# Substitutions in a minibinder against a fungal pathogen-related protein

The target is Pathogen-related protein, from Dikarya, possibly just one domain of it.

Target sequence: MSFPDYMLDPNAVLKDSKHPSSSCTWLYINLYFASLDAQWRYKAAPNYTNTNRVFEETKSTNWGEGKLELLVQNLVKNWEKEASYKIDAKEWRTISQDKYEFRLNGGPASNANDMLRIGTYNASIGEHGVKGVYETKEMDFHSSHKLFKGVMKTFNWEVVELIGGPPKVAIKWRHWGVMSGNYRAKLSSGRTVRAKATGKLIEVFGMTTAEVNDKFQVTSLETFWEPDQMFRQLVEGGLEDFEEGLDVGEKVEAIEPEEGAGSAAPGATCPIGLNRSSKL

Starting binder sequence: SEVKAMKIDLEESIAKTAAVLAKVERTHAKLENGQYLSDKEEKQTEKRMDRLLAKFKKSYRKTKKKYDKYMVEKAKFLANGGTEAELAN

In silico complex, binder last:
Amino acid sequence: MSFPDYMLDPNAVLKDSKHPSSSCTWLYINLYFASLDAQWRYKAAPNYTNTNRVFEETKSTNWGEGKLELLVQNLVKNWEKEASYKIDAKEWRTISQDKYEFRLNGGPASNANDMLRIGTYNASIGEHGVKGVYETKEMDFHSSHKLFKGVMKTFNWEVVELIGGPPKVAIKWRHWGVMSGNYRAKLSSGRTVRAKATGKLIEVFGMTTAEVNDKFQVTSLETFWEPDQMFRQLVEGGLEDFEEGLDVGEKVEAIEPEEGAGSAAPGATCPIGLNRSSKL
Amino acid sequence: SEVKAMKIDLEESIAKTAAVLAKVERTHAKLENGQYLSDKEEKQTEKRMDRLLAKFKKSYRKTKKKYDKYMVEKAKFLANGGTEAELAN
């Protein structure tokens, strides 16, 4: 049985939009042009270079090639990339287009379009949010993604333990990142809550049941966890609550964005003999 | 030589396309870190990204055409006794 690329490579869904890493300028330009998929949220494939590096440096497990745990880990990591950055659910390769549902804690099913409408983070936090800290219905896909991707530059996920086997598994997982950006959310009262970046590890655990069809496309995901685990850590350094419009004296410090990883190891010799500019 | 002139023209076209791509990359990075942008700034940056991508695609297609033609003519030049050294800058 051959596995799809997204079970063998955690970055497979980025491959038709392969992130450029060539030292040859012309080859780099070609790889970048090929990476332009009109269906990406920010019009080009997202940059996971720093996230992938931190994953390898800080993961608690090391699943061997061919292990079911690694195959499932890769599948879920590719699903997360599609759910976060592909704006058309028809382009999600990791799900069954005929049957796909996501559930939280025994709640009602969401299809992929529901998740695009409400936000992948919101689907995983739940409609009630966390009182006084996060009101899910005050957030949409854009605002929730902006918040959580900004708060934790690298937010990684790994399989800790796997129970069962194909087509259905139960996954004990670890989800972690460093709180490198400020938390800021609007409440229904019109008030804003804010917690300063602590620089500390945010670490949460949970369980997900996952089922795939014969093509290894996800047909069902149900996640069981307590979102308060995450929010308690995010607000550990204090939570400020104030009126909107009185926030002019505090600004989020500029956090240097992740650069493209164009400085990877030297690639193959340039086919046309052009010397590469080091400033590209 | 005529083939060497084509190589120089291609190199100039690659450099122009690379310059546009650098602007695309900076603008993309700005959008990915949109937490630092107001809603108005974000919409303006999205529009700038659209313009830059259109410019990049046009520049890329011109360079690709020059590349394809150069590779054909280079192959003929080498097959007829030309050398890589004769094409060096």

Every structure and binding verdict here comes from computation, and none from experiment.

## L to A at position 31, K to L at position 57

Q: In the starting binder, our template, L31 rests on target Y42, and K57 on target F33 and L36. My colleague expects poorer binding from a mutant with A31 and L57. Do the predictions agree?

A: Yes, predicted binding is far weaker. The mutant cannot be placed on the target with confidence, so its contacts offer no explanation.

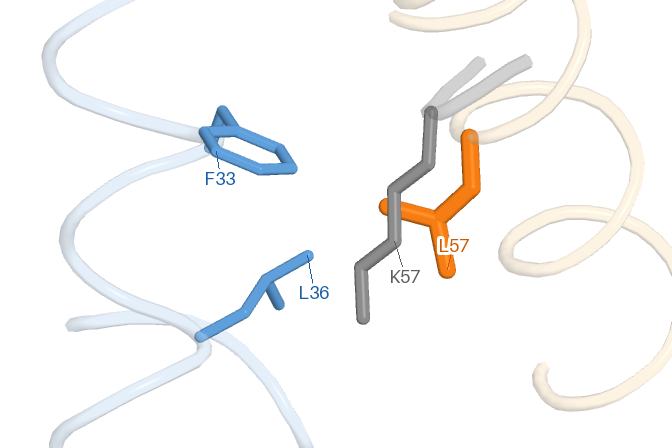
K to L at position 57 near target F33 and L36, with the old side chain gray, the new one orange and target residues blue. The close-ups each come from a single predicted structure, whose polar contacts are dashed; some don't hold up in repeat predictions, and the text doesn't count them.

## T to V at position 17

Q: Binder T17, in the first helix, touches target I29. What is the net effect of V here?

A: A net gain in predicted binding, and this mutant becomes the template. V17 still touches I29. Swapping a hydroxyl for a methyl keeps the branched shape and probably suits that nonpolar neighbor better.

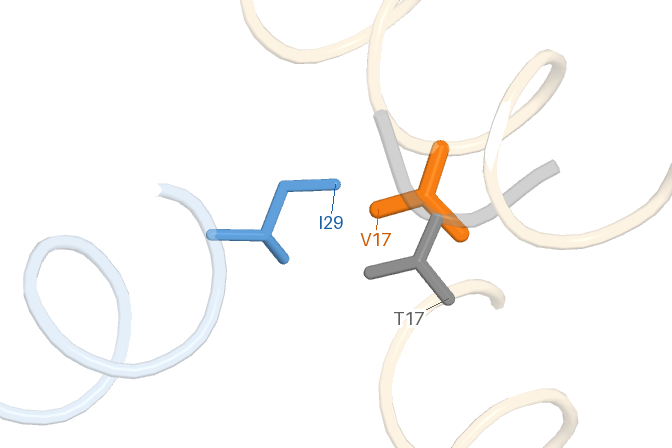
T to V at position 17, with target I29.

## E to D at position 32, D to N at position 50, N to G at position 89

Q: Binder E32 meets target P46 and hydrogen-bonds to the N47 backbone, D50 forms a salt bridge with target K43, and N89 has no lasting contact. I can only fund improvements. Does the D32, N50, G89 mutant qualify?

A: It doesn't; predicted binding falls steeply. D32 keeps the hydrogen bond but packs less against N47, neutral N50 loses the salt bridge, and G89 stays clear. Shorter reach or lost charge could be responsible.

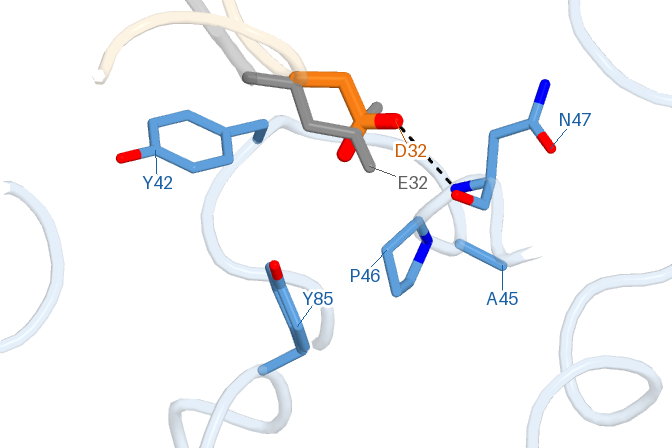
E to D at position 32, with target Y42, P46 and N47.

## E to D at position 11, Q to Y at position 35

Q: Binder E11 grazes target G273 and L274, while Q35, in the loop between helices, lies on target G150. True or false: D11 with Y35 changes predicted binding very little.

A: False; predicted binding improves, and both substitutions enter the template. D11 makes no regular contact, while Y35 spreads over target K146, G150 and V252. The broad ring plausibly helps, though it is not tested alone.

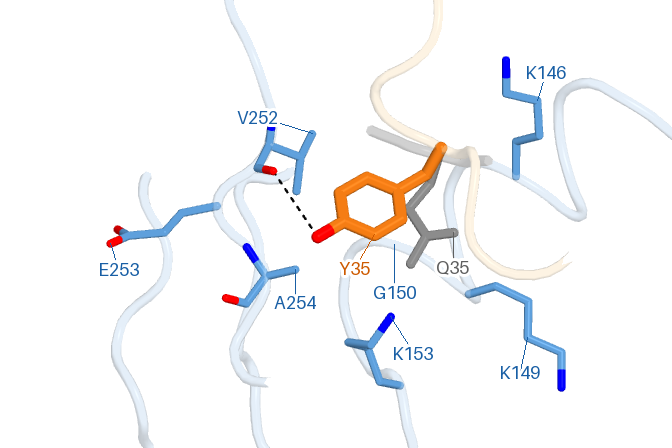
Q to Y at position 35, with target K146, G150 and V252.

## N to I at position 33, K to W at position 57

Q: Binder N33 brushes target E258, and K57 lies across target F33 and L36. Does a mutant with I33 and W57 bind more tightly than the template?

A: No; it is predicted to bind far more weakly. I33 is out of contact, and W57 keeps F33 but loses L36. Both mutants replacing K57 fare badly, so its long, flexible chain may matter, but each carries another substitution.

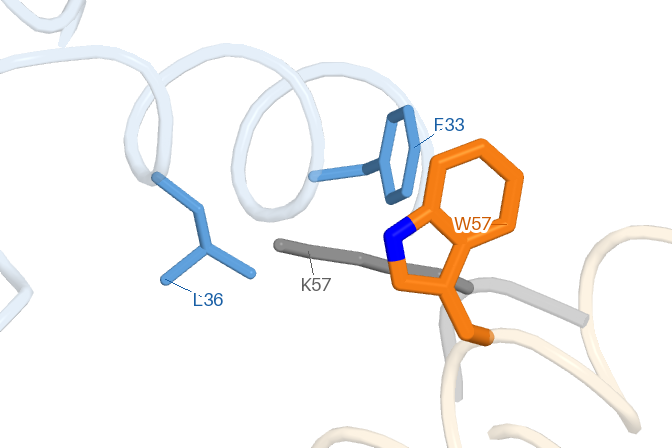
K to W at position 57, with target F33 and L36.

## D to E at position 11, A to F at position 22, E to F at position 46

Q: Binder D11 and A22 have no consistent target partners, and E46 only skims target K43. Is my colleague right to expect weaker binding with E11, F22 and F46?

A: No, predicted binding is stronger, and the template takes all three. Restored E11 touches target L274, F22 reaches target L280, and F46 lies against target Y42 and K43. The rings probably bury extra nonpolar surface, but the credit cannot be divided.

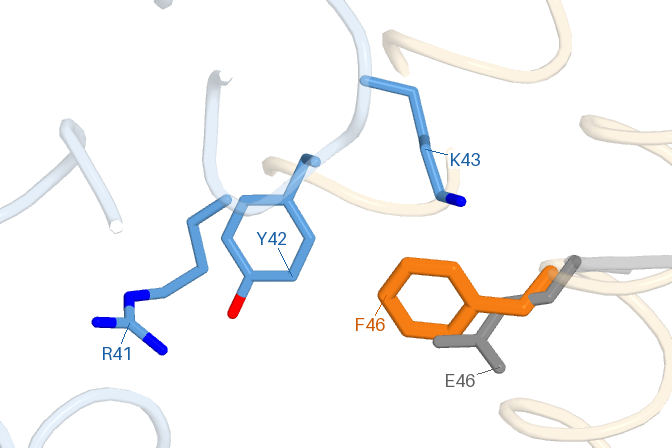
E to F at position 46, with target Y42 and K43.

## K to H at position 74

Q: Binder K74, in the second helix, makes no sustained target contact. What is the net effect of H here?

A: Essentially none is predicted, and the template keeps K74. H74 also stays off the target, which likely explains the tolerance.

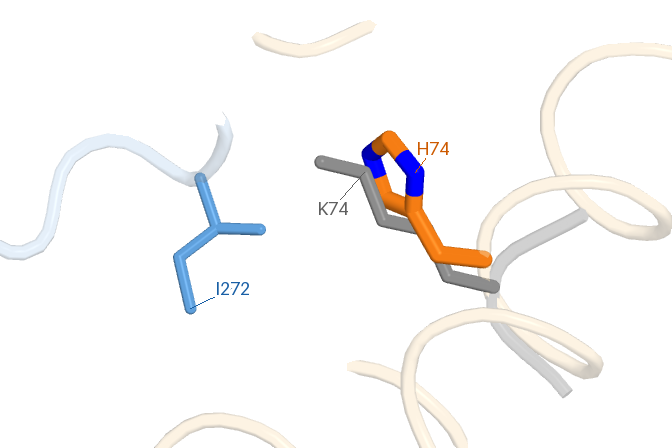
K to H at position 74, with target I272.

## F to I at position 56

Q: Binder F56 nestles among target I29, Y32, F33 and L36. My budget covers only gains in binding. Does I56 qualify?

A: It doesn't; predicted binding drops sharply. I56 retains only F33, and the binder shifts. Being hydrophobic seems insufficient here, since the smaller, branched side chain cannot span the patch.

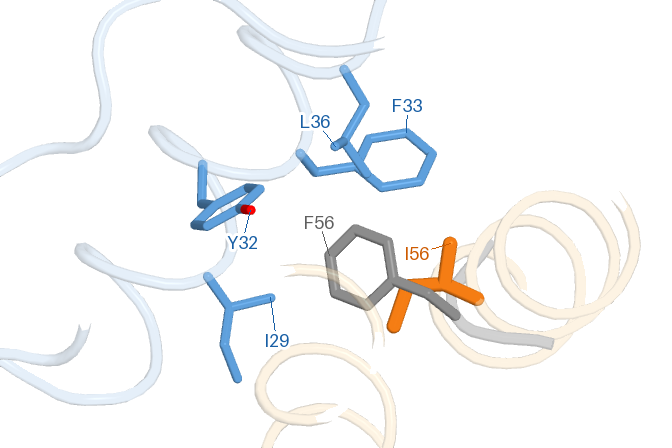
F to I at position 56, with target I29, Y32, F33 and L36.

## L to I at position 10, E to R at position 32

Q: Binder L10 touches target I272, while E32 sits against target Y42, P46 and N47. True or false: I10 with R32 leaves predicted binding much as it is.

A: False; predicted binding deteriorates greatly, and the template stands. The binder docks differently, with I10 on target L280 and R32 beside target A44, hydrogen-bonded to the A45 backbone. Charge reversal may disturb the fit, though I10 could contribute.

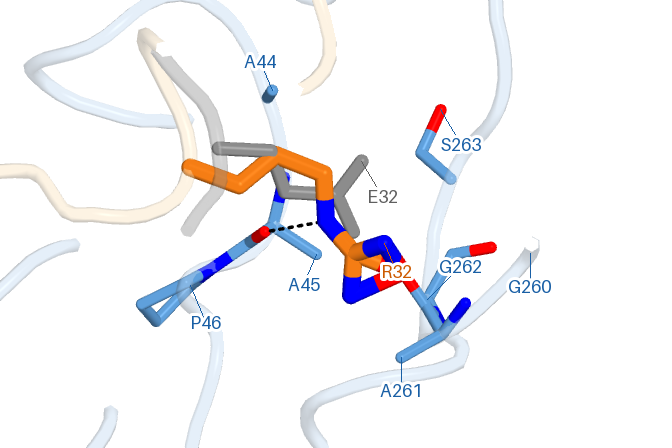
E to R at position 32 near target A44, A45 and P46, with the old binder overlaid on the new pose.

## E to S at position 25, E to M at position 42

Q: Binder E25 hydrogen-bonds to target Y28 and leans on target Y32. Binder E42 hydrogen-bonds to target H142 and forms a salt bridge with target K146. Does the S25, M42 mutant bind more tightly?

A: No; computed binding is much weaker. S25 hardly reaches the tyrosines, M42 merely rests on H142, and the binder moves. Losing polar anchors at both sites is the likely cost.

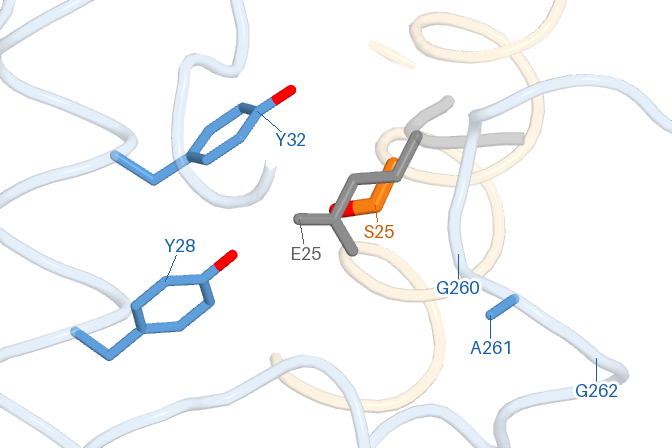
E to S at position 25, with target Y28 and Y32.

## A to G at position 29, L to E at position 31, F to Y at position 56

Q: Binder A29 touches target P257, L31 touches target Y42, and F56 fills the patch around target F33. My colleague expects G29, E31 and Y56 together to weaken binding. Is that so?

A: Yes, the predicted loss is large. G29 and E31 give up those contacts and the binder shifts, while Y56 keeps its neighbors and hydrogen-bonds to the backbone of target I29. Glycine may loosen the helix, and lost packing on Y42 may hurt, but no cause is isolated.

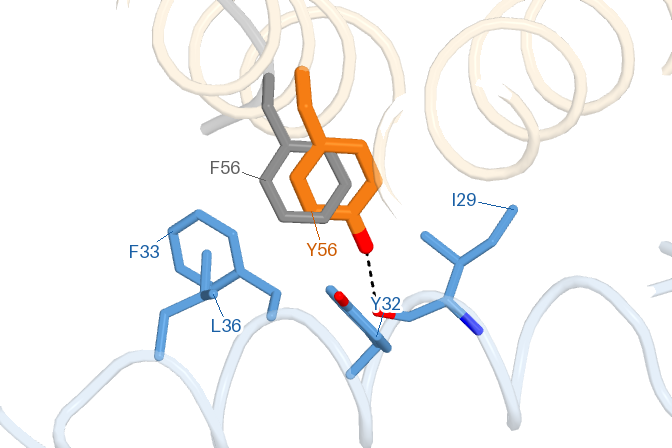
F to Y at position 56, with target I29, Y32, F33 and L36.

## F to L at position 22, E to D at position 25, Y to W at position 60

Q: Binder F22 touches target L280, and E25 bonds to target Y28. Binder Y60 covers target W26, I29 and F33 and hydrogen-bonds to target N30. What is the net effect of L22, D25 and W60?

A: A net loss in predicted binding. L22 switches to target I272, D25 loses the Y28 bond, and W60 keeps the N30 bond but leaves I29. Like serine, aspartate looks too short at position 25, although the other substitutions may share the blame.

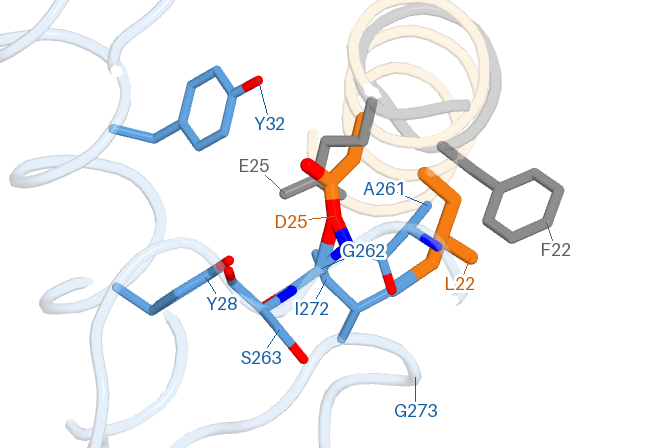
E to D at position 25 and F to L at position 22, with target Y28, Y32 and I272.

## Y to H at position 67

Q: Binder Y67 contacts target W26 and I272. I can pay only for better binding. Does H67 qualify?

A: It doesn't; predicted binding is about flat, so Y67 stays. H67 loses I272 but still rests on W26 and adds a hydrogen bond to it, perhaps an even trade.

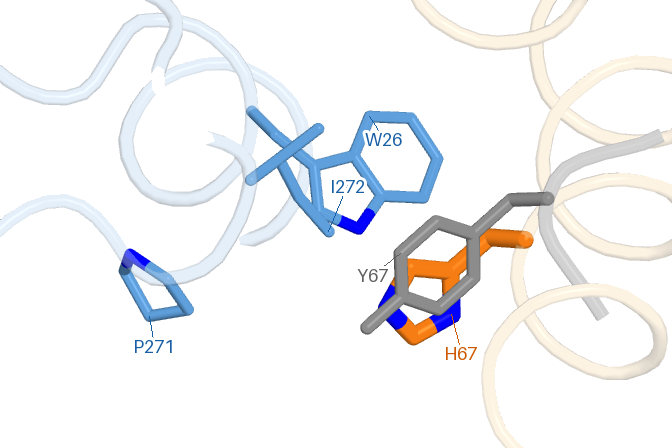
Y to H at position 67, with target W26 and I272.

## M to D at position 49

Q: Binder M49 lies along target K43. True or false: D49 makes little difference to predicted binding.

A: False; predicted binding worsens greatly. D49 forms a salt bridge with K43, but binder H28 loses its hold on target Y42 and A44. The charge pair apparently cannot repay the lost packing and the disturbance nearby.

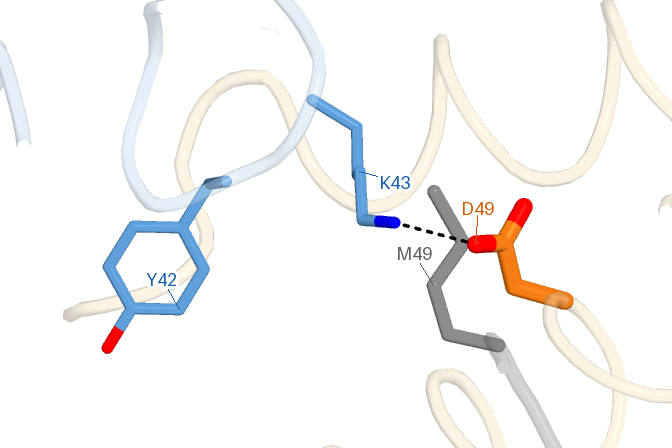
M to D at position 49, with target Y42 and K43.

## E to I at position 32

Q: Binder E32 touches target Y42 and P46 and hydrogen-bonds to the N47 backbone. Does the I32 mutant bind more tightly?

A: No; modelled binding is far weaker. I32 packs against target Y42, P46 and Y85 but loses the bond, and binder Y35 lets go of target K153. Together with the D32 and R32 mutants, this suggests that glutamate's length and acidic tip both count.

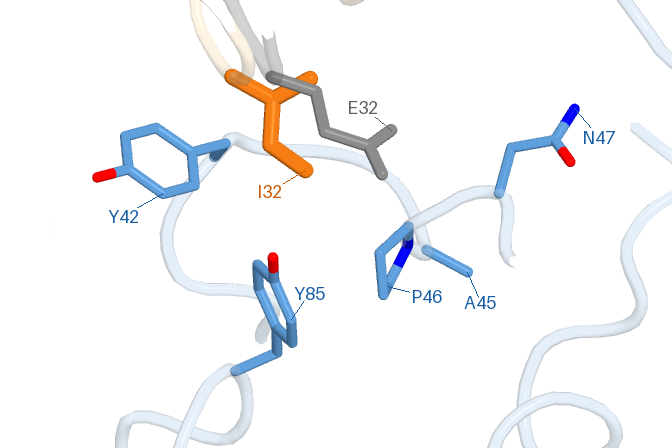
E to I at position 32, with target Y42, P46, N47 and Y85.

## I to L at position 14

Q: Binder I14 touches target T25, W26, I272 and L274. Is my colleague correct to expect poorer binding with L14?

A: No, predicted binding is comparable, and the template keeps I14. L14 holds only W26 and the binder shifts, so the contacts do not explain the tolerance.

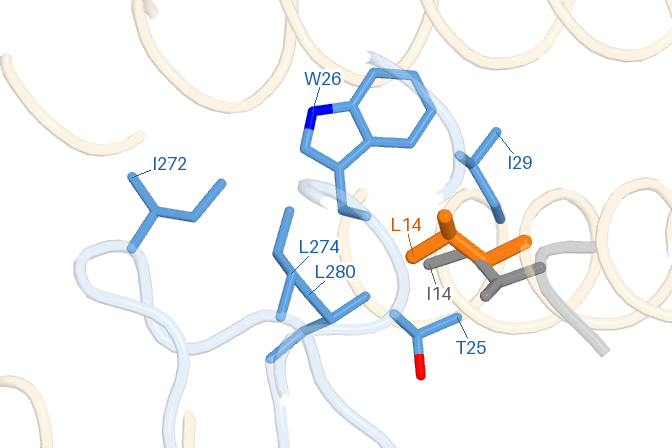
I to L at position 14, with target T25, W26, I272 and L274.

## Y to N at position 60

Q: Binder Y60 spans target W26, I29 and F33 and hydrogen-bonds to target N30. What is the net effect of N here?

A: A large net loss in predicted binding. N60 only grazes I29 and N30, and the binder slips, pulling its L21 off target Y28 and I29. A large ring seems necessary to bridge this surface.

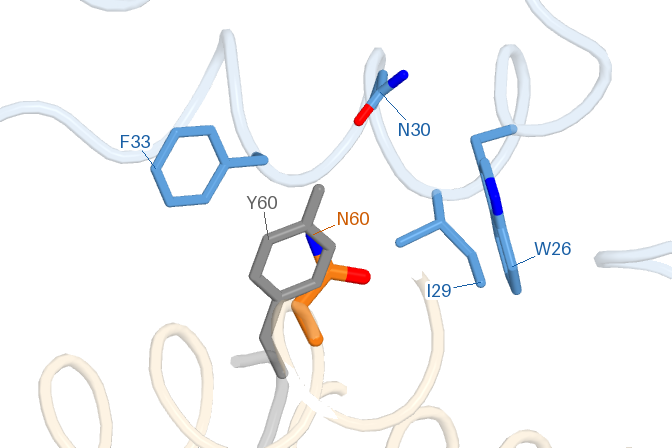
Y to N at position 60, with target W26, I29, N30 and F33.

## What the target wants from a binder

The best design carries T to V at position 17, A to F at position 22, Q to Y at position 35 and E to F at position 46. It is predicted to bind far better than the starting binder.

Final binder sequence: SEVKAMKIDLEESIAKVAAVLFKVERTHAKLENGYYLSDKEEKQTFKRMDRLLAKFKKSYRKTKKKYDKYMVEKAKFLANGGTEAELAN

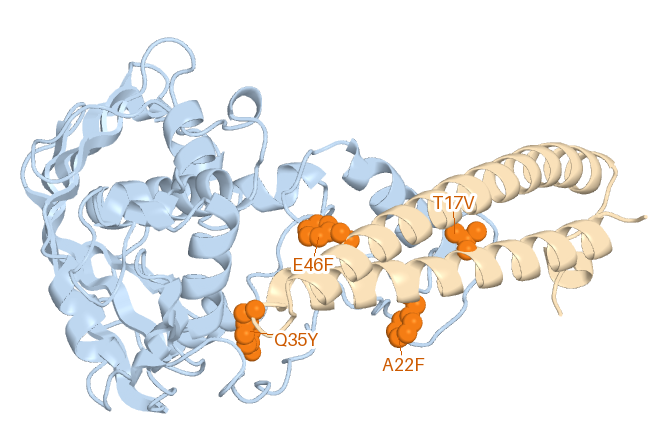
The whole final complex, with the target pale blue, the binder pale orange and side chains that differ from the start as orange spheres.

Against the target helix running from W26 to L36, the predictions favor nonpolar packing from binder V17 and L21 and aromatic rings at binder positions 56 and 60. Beside target Y42 and K43 they favor binder M49 and, less certainly, L31 and F46. Binder F22 and Y35 extend the interface, though each arrives with other substitutions.

The predictions also favor glutamate at binder position 32, for the target's N47 backbone. Evidence from combined substitutions supports keeping binder E25 for target Y28, E42 for target H142 and K146, D50 for target K43, and K57 over target F33 and L36. Binder positions 14, 67 and 74 tolerate the replacements tried.

The predictions argue against shrinking the binder's central rings, shortening or replacing its anchoring glutamates, and trading the packing of M49 for a salt bridge.